The starting design is a 69-residue minibinder set against a NodB homology domain-containing protein from Bacteroidota.

Target: MPGDKKQVALTFDDGPVPEVTPWVLKLLKEENIKACFFCVGENVKRHPEVYRQILANGHQVGNHTFNHLQGLKTKDEDFFANIEKAAKYVDSRFMRPPHGWMRKSQYRKLVEKYQVVMWDLISRDYITKVSPDAVVSNVMNFVRPGSIIIFHDSVKAQKNLKPALPVVIKKLKQKGYQFTLLPEEG

Starting design: MEKNGLLFIVKKEGKKPVPLFFQFKEPTEEEQQKLIQELFQKGYRVLAAFAGKNPEKVKKELEEFVKKQ

Modelled complex:
């Protein structure tokens, strides 16, 4: 937690998808921002060229299971097998569990191999009833130095994401925030 | 009598991570998201979240896990 430095980490869940992820990459490149993409393994399998673009632009990647599997509703063995299946396509120690929770038994084993990355702020860009202005407010009203912020580079989120993300970036820069990558923890 | 709820591992700058438990009959993602945001506004970062029962046993095991970090 950098008490004397205004930094945020942008993170994107549920991609890569050709309809949205390349647009995000273009914006981030124009703004000189690096971020972390928590990729669904099935999407990487289907769109390896988009995944390679994420890496080529210098972004971090993370494991978001193979098919967006919720651990809480899944046997431990099946949950781990799903994560390892995704790892054939997503090479990272970062992992973010879909829906943000699991059983204690799952967490204990998961952290033997992965760094579990939660969030501080969720934009709610994936909620179709939420407007782009509300997405901007969900971030700007609560952001603090060191915030880890979730957006979604998914087809469902794009109607909110595309209008909101450029505005959020502009406002964060106007407030003096810099953008940083996720720290690797030992 | 078992109690359902959400257990978080939270961290405040300059402090070691600690478990916190919030009792719910049936915890939802919306309640999780709200609590994570409220904790963040109070200076706590949530490192992990668990839905489950028997908070005293889970808390003790998490404290031992955190201690080994």
């Amino acid at each position: 937690m950098p008490g004397d430095k205004k930094q945020v980490a942008l993170t994107f869940d549920d991609g890569p998808v050709p309809e949205v992820t390349p647009w995000v990459l273009k914006l981030l490149k124009e703004e000189n921002i690096k971020a972390c993409f928590f990729c669904v393994g099935e999407n990487v399998k289907r769109h390896p060229e988009v995944y390679r673009q994420i890496l080529a632009n210098g972004h971090q990647v993370g494991n978001h299971t193979f098919n967006h599997l919720q651990g809480l509703k899944t046997k431990d063995e099946d949950f781990f097998a799903n994560i390892e299946k995704a790892a054939k396509y997503v090479d990272s120690r970062f992992m973010r569990p879909p829906h943000g929770w699991m059983r204690k038994s799952q967490y204990r084993k998961l952290v033997e191999k992965y760094q579990v990355v939660m969030w501080d702020l969720i934009s709610r860009d994936y909620i179709t009833k939420v407007s782009p202005d509300a997405v901007v407010s969900n971030v700007m009203n609560f952001v603090r130095p060191g915030s880890i912020i979730i957006f979604h580079d998914s087809v469902k989120a794009q109607k909110n994401l595309k209008p909101a993300l450029p505005v959020v970036i502009k406002k964060l820069k106007q407030k003096g925030y810099q953008f940083t990558l996720l720290p690797e923890e030992g | 009598m078992e109690k359902n709820g959400l257990l978080f591992i939270v961290k405040k700058e300059g402090k070691k991570p600690v478990p916190l438990f919030f009792q719910f009959k049936e915890p939802t993602e919306e309640e999780q998201q709200k609590l994570i945001q409220e904790l963040f506004q109070k200076g706590y970062r949530v490192l992990a979240a668990f839905a489950g029962k028997n908070p005293e046993k889970v808390k003790k095991e998490l404290e031992e896990f955190v201690k080994k970090q």

The binder's first helix lies along target loops, from H99 and W101 past W119–Y126 to R144–S147. Its third strand makes a backbone hydrogen bond with target M102, and its second helix meets the target helix bearing K104, Y107 and V111. All structures and binding effects here are predicted from modelled interfaces, not measured.

Q: May I ask whether V58I/E61Q is bad news for binding?

A: Yes, the prediction is bad news. I58 makes fuller contact with target K104 than valine does, but neutral Q61 gives up the salt bridge to that lysine and only grazes target R108. The lost charge pair may outweigh the added packing.

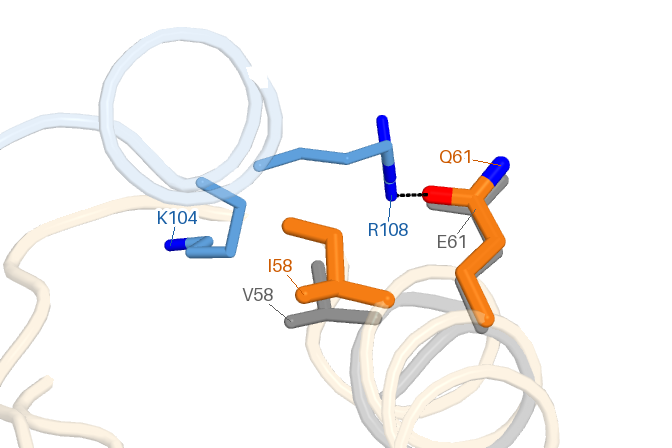
V58I/E61Q near K104 and R108, with old side chains gray, new ones orange and target residues blue. Here and below, any dashes link polar atoms that lie close in one sampled model; the text follows the consensus of the predictions, so the two can differ.

Q: Can you tell me whether binding gets worse or better with E29Q/F40L?

A: Much worse, by prediction. In the running best, E29 hydrogen-bonds to target H99, while F40 rests against target D120, L121, R144 and S147. The variant cannot be placed reliably, so its contacts are unknown and neither substitution can be singled out.

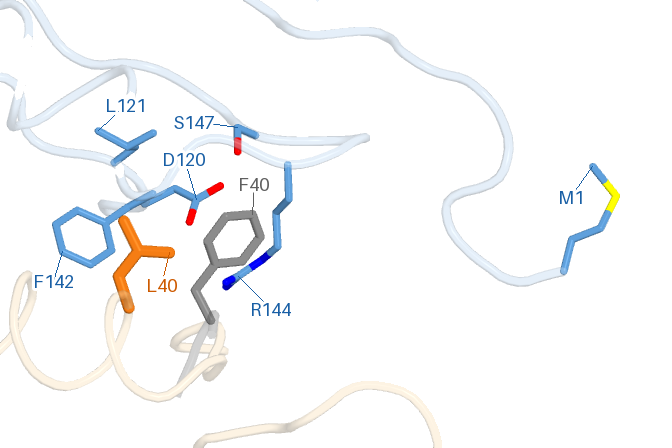
F40L beside target D120, L121, R144 and S147.

Q: Would P27F/Q33E leave the binder binding any differently from the running best?

A: Yes, more weakly in the model. E33 keeps the hydrogen bond to target Y126 and adds a salt bridge to target R124. F27 settles against target W101, which loses contact with binder L6. These mostly attractive changes do not explain the decline.

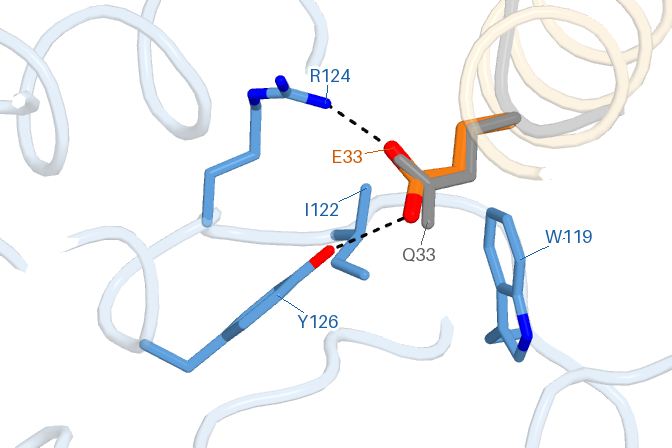
Q33E with target I122, R124 and Y126.

Q: Is the F40N variant a weaker or stronger partner for the target?

A: Weaker, the prediction says. Asparagine hydrogen-bonds to target D120 and R144 but loses the ring's contact with target L121 and S147. Polar groups must shed water to bind, so the new bonds may not repay the lost nonpolar surface.

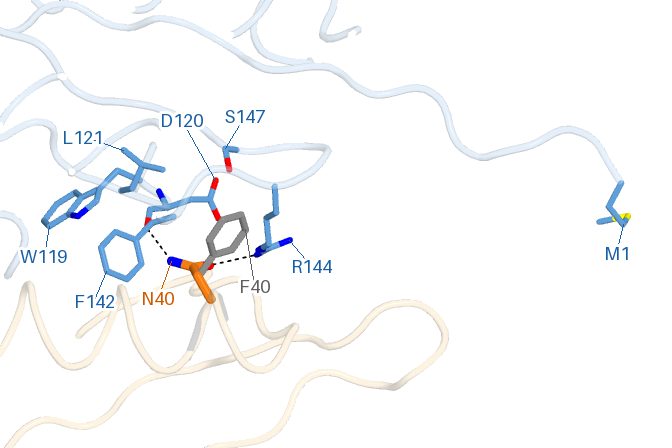
F40N among target D120, L121, R144 and S147.

Q: Is the effect of Q33R on binding an increase, a decrease or no change?

A: A predicted decrease. Like glutamine, arginine touches target I122 and hydrogen-bonds to target Y126, and binder E30 gains a salt bridge to target R124. No lost contact accounts for this; perhaps such a long side chain fits poorly.

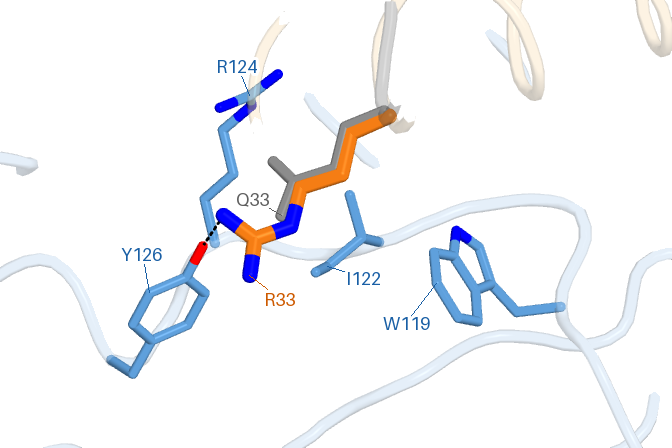
Q33R near target I122, R124 and Y126.

Q: Is Q33N bad news for binding?

A: No, it is predicted to be good news, and it joins the running best. N33 still touches target I122 but drops the Y126 hydrogen bond. Binder Q32 shifts its backbone partner from target G100 to W101, and binder A49 meets W101. The E30 salt bridge appears again, but it also accompanied Q33R, so it cannot be the whole explanation. A shorter side chain may let the helix settle better.

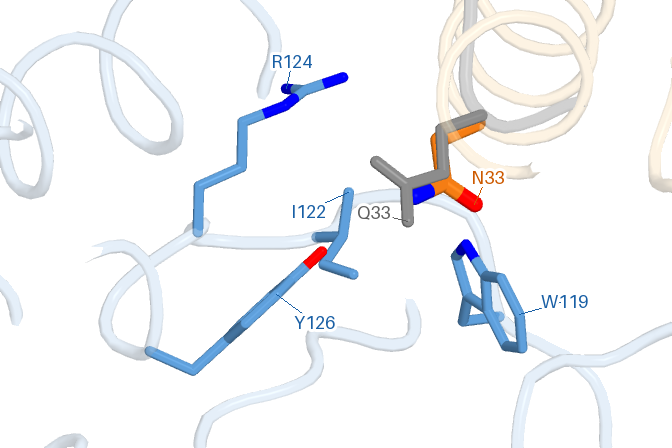
Q33N alongside target I122, R124 and Y126.

Q: Does binding get worse or better with A48G?

A: Worse, in the model. Alanine's methyl group sits against target Y107, whereas glycine only brushes Y107 and M118. Removing it probably leaves a gap, and glycine's flexibility may also loosen the strand.

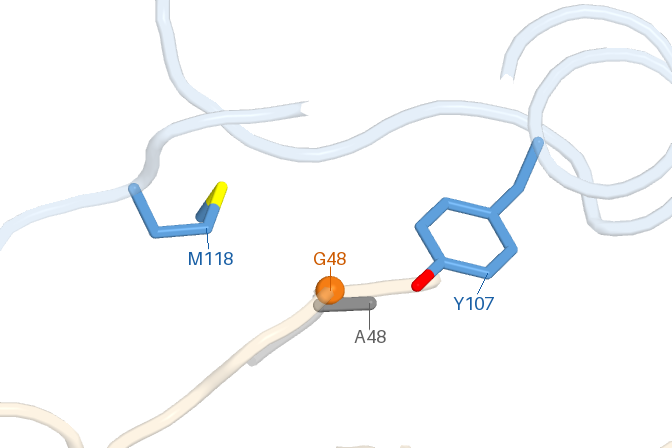
A48G with target Y107 and M118.

Q: Would A48G/F65W bind any differently from the running best?

A: Yes, it is expected to bind more weakly. G48 again all but loses target Y107, and position 65 trades Y107 for target R108 and V111. Since A48G is unfavorable alone, this round says little about tryptophan itself.

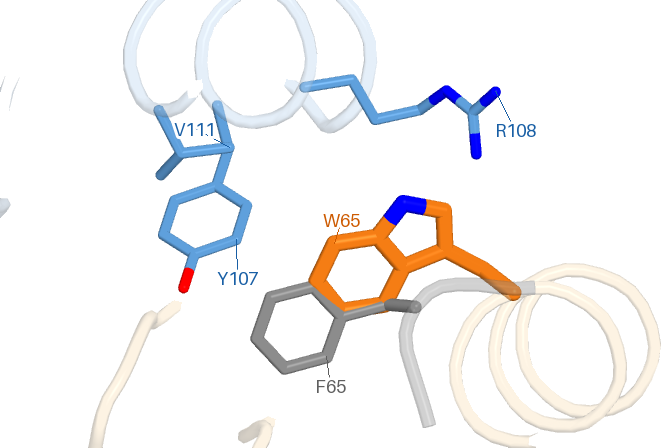
F65W facing target Y107, R108 and V111.

Q: Is the F40Y variant a weaker or stronger partner?

A: Far weaker, as modelled. Tyrosine hydrogen-bonds to the backbone of target S147 but loses target L121. Binder I36 also parts from target D120, and binder Q41 loses its hydrogen bond to target F142. The added hydroxyl seems to displace the neighbors, suggesting a close-fitting site that prefers a plain aromatic ring.

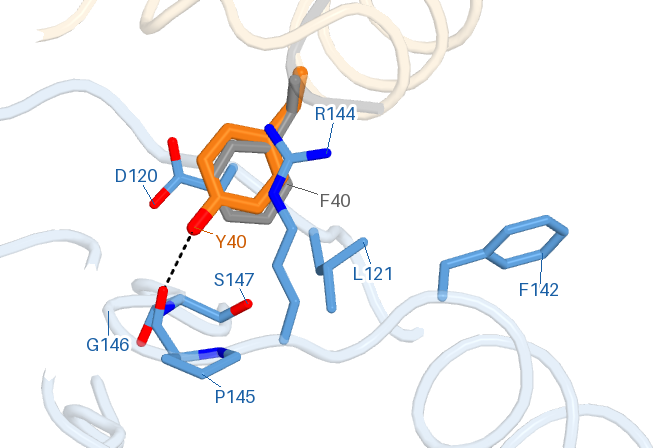
F40Y amid target D120, L121, F142, R144 and S147.

Q: How would you classify binding with I9T/F50I: increased, decreased or unchanged?

A: Decreased, by prediction. T9 loses isoleucine's faint contact with target Y107. I50 keeps target R103, K104 and Y107 but no longer reaches M102. A branched side chain may cover this patch less well than a flat ring, though either substitution could be responsible.

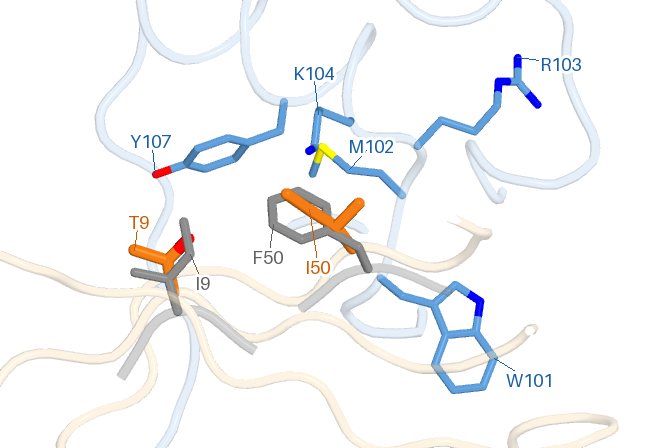
I9T/F50I near target M102, R103, K104 and Y107.

Q: May I ask whether Q32F/L47F is bad news for binding?

A: Yes, very bad news in the model. F32 spreads over target G100, W101, M118 and W119, but cannot make glutamine's hydrogen bonds to the H99 and W101 backbone. F47, like leucine, hardly reaches the target. Binder A49 loses its backbone bond to target M102, so the added bulk may be pushing the strand out of place.

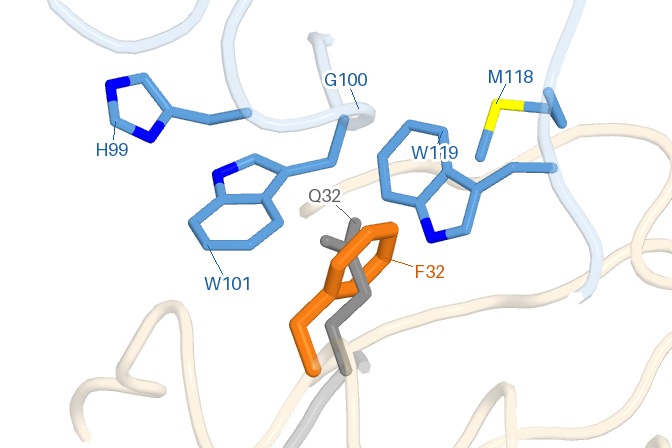
Q32F among target H99, G100, W101, M118 and W119.

Q: Can you tell me whether binding gets worse or better with G52P/F65W?

A: Better, the model suggests, and both substitutions enter the running best. With A48 present, W65 keeps target Y107 and extends to R108 and V111, plausibly because its larger ring spans more of that helix. Position 52 has no lasting target contact before or after, but proline could stiffen its loop, so the credit cannot be assigned.

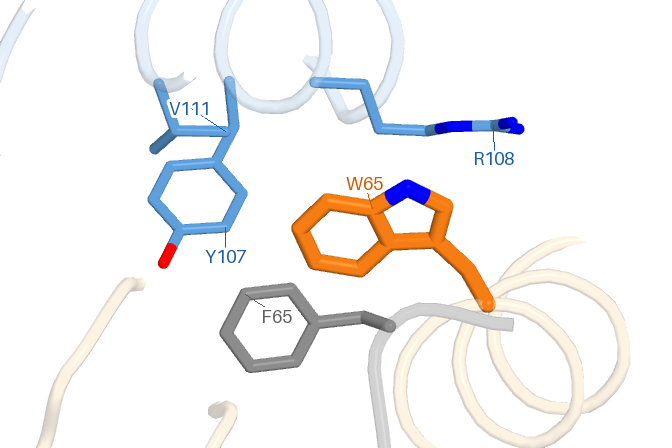
F65W against target Y107, R108 and V111.

Q: Would P19V/Q37E bind any differently from the running best?

A: Yes, more strongly by prediction, and both are carried forward. Q37 touches target L121 and F142. E37 gives up F142 but keeps L121, hydrogen-bonds to the target's I122 backbone and forms a salt bridge with its R124. A carboxylate suits these partners well. Position 19 has no persistent target contact, although valine could help through the fold.

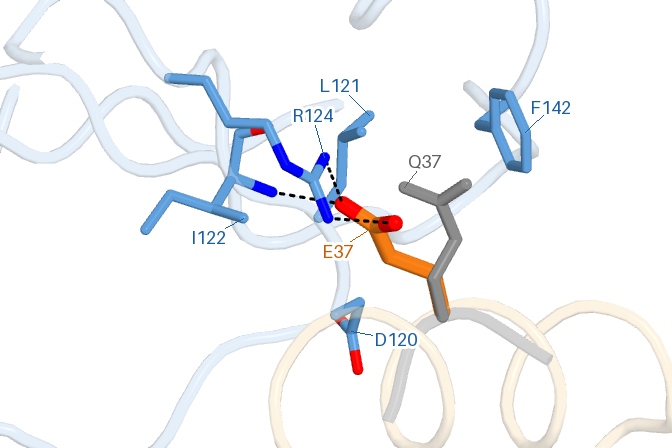
Q37E with target L121, I122, R124 and F142.

Q: Is the A51S variant a weaker or stronger partner?

A: Apparently neither, in the prediction, so the running best keeps alanine. Both small side chains lie against target W101, and serine's hydroxyl adds no hydrogen bond to the target.

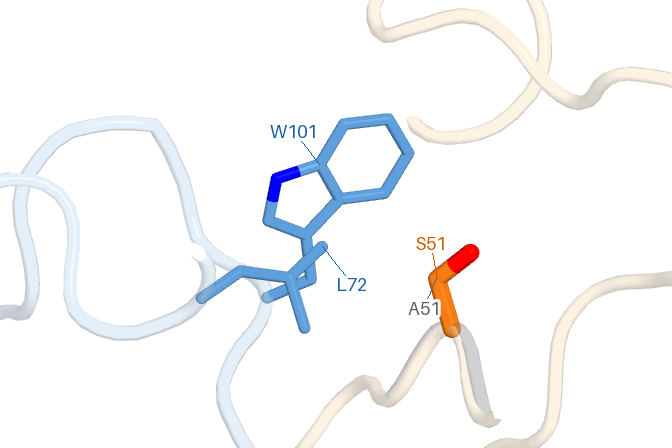
A51S beside target L72 and W101.

Q: Does E29R/R45F increase binding, decrease it or leave it unchanged?

A: Predicted binding decreases sharply. The substitutions reverse the charge beside target H99 and remove the arginine that forms a salt bridge with target D120 and a hydrogen bond with the G146 backbone. Either could be costly, but the model finds no dependable arrangement from which to judge.

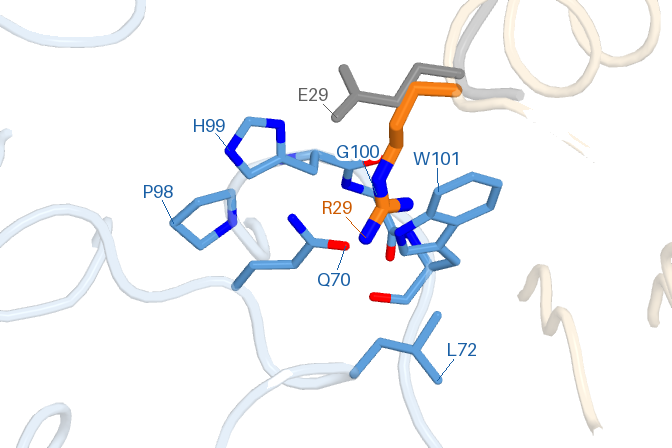
E29R near target H99 and W101, with the variant overlaid on the earlier design's pose.

Q: Is L47I/F50N bad news for binding?

A: Yes, the predicted loss is large. I47 makes the same glancing contacts as leucine. N50 retains target M102 and R103 but loses K104 and Y107. As in the F50I round, losing the ring is the likelier cause, though it is never tested alone.

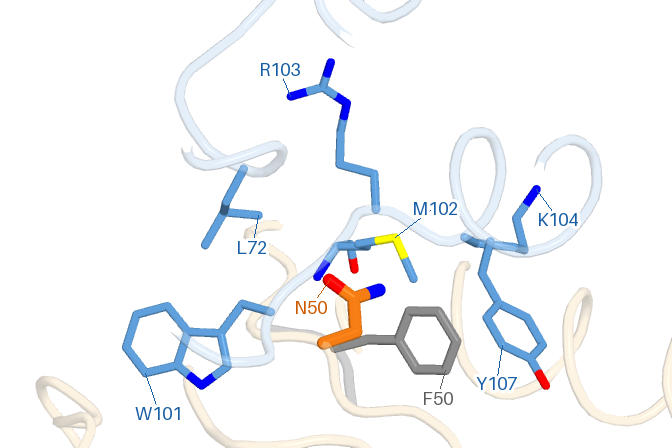
F50N with target M102, R103, K104 and Y107.

Q: Does binding get worse or better with F40T/R45A?

A: Much worse, as computed, and no trustworthy placement emerges. Threonine is too small to replace the ring against target D120, R144 and S147, and alanine cannot pair with D120's charge. Stripping both side chains probably leaves this patch with little to hold.

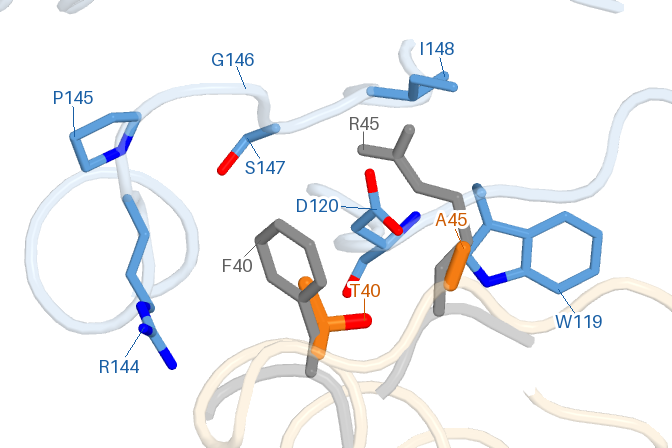
F40T/R45A near target D120, R144, G146 and S147, with the variant superposed on the earlier design's pose.

The best design overall carries P19V/Q33N/Q37E/G52P/F65W. It is predicted to bind far better than the start, with a confidently modelled interface.

Final design: MEKNGLLFIVKKEGKKPVVLFFQFKEPTEEEQNKLIEELFQKGYRVLAAFAPKNPEKVKKELEEWVKKQ

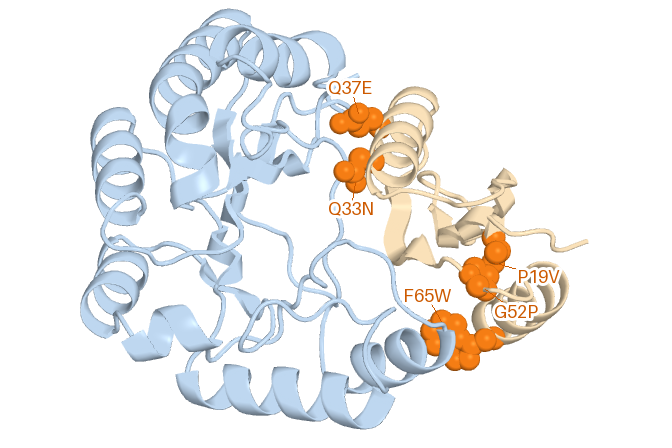
The whole final complex, with the target pale blue, the binder pale orange and side chains that differ from the start as orange spheres.

What, then, does this target want? The predictions favor phenylalanine at binder position 40, against target D120, R144 and S147, and alanine at 48, against target Y107. They prefer a short amide at 33 to glutamine or arginine, and accept alanine or serine at 51.

On evidence from paired substitutions, they also favor aromatic rings at 50 and 65 along the target's K104–V111 helix, and glutamine at 32 for the target backbone around W101. The favored charges are E37 facing target R124, R45 facing target D120 and E61 facing target K104, with E29 kept beside target H99.

The predictions argue against shrinking or adding polar groups to the rings at 40 and 50, putting glycine at 48, or crowding 32 and 47 with aromatics. Extra hydrogen bonds, as F40N and F40Y show, need not improve modelled binding when they come at the expense of a close fit.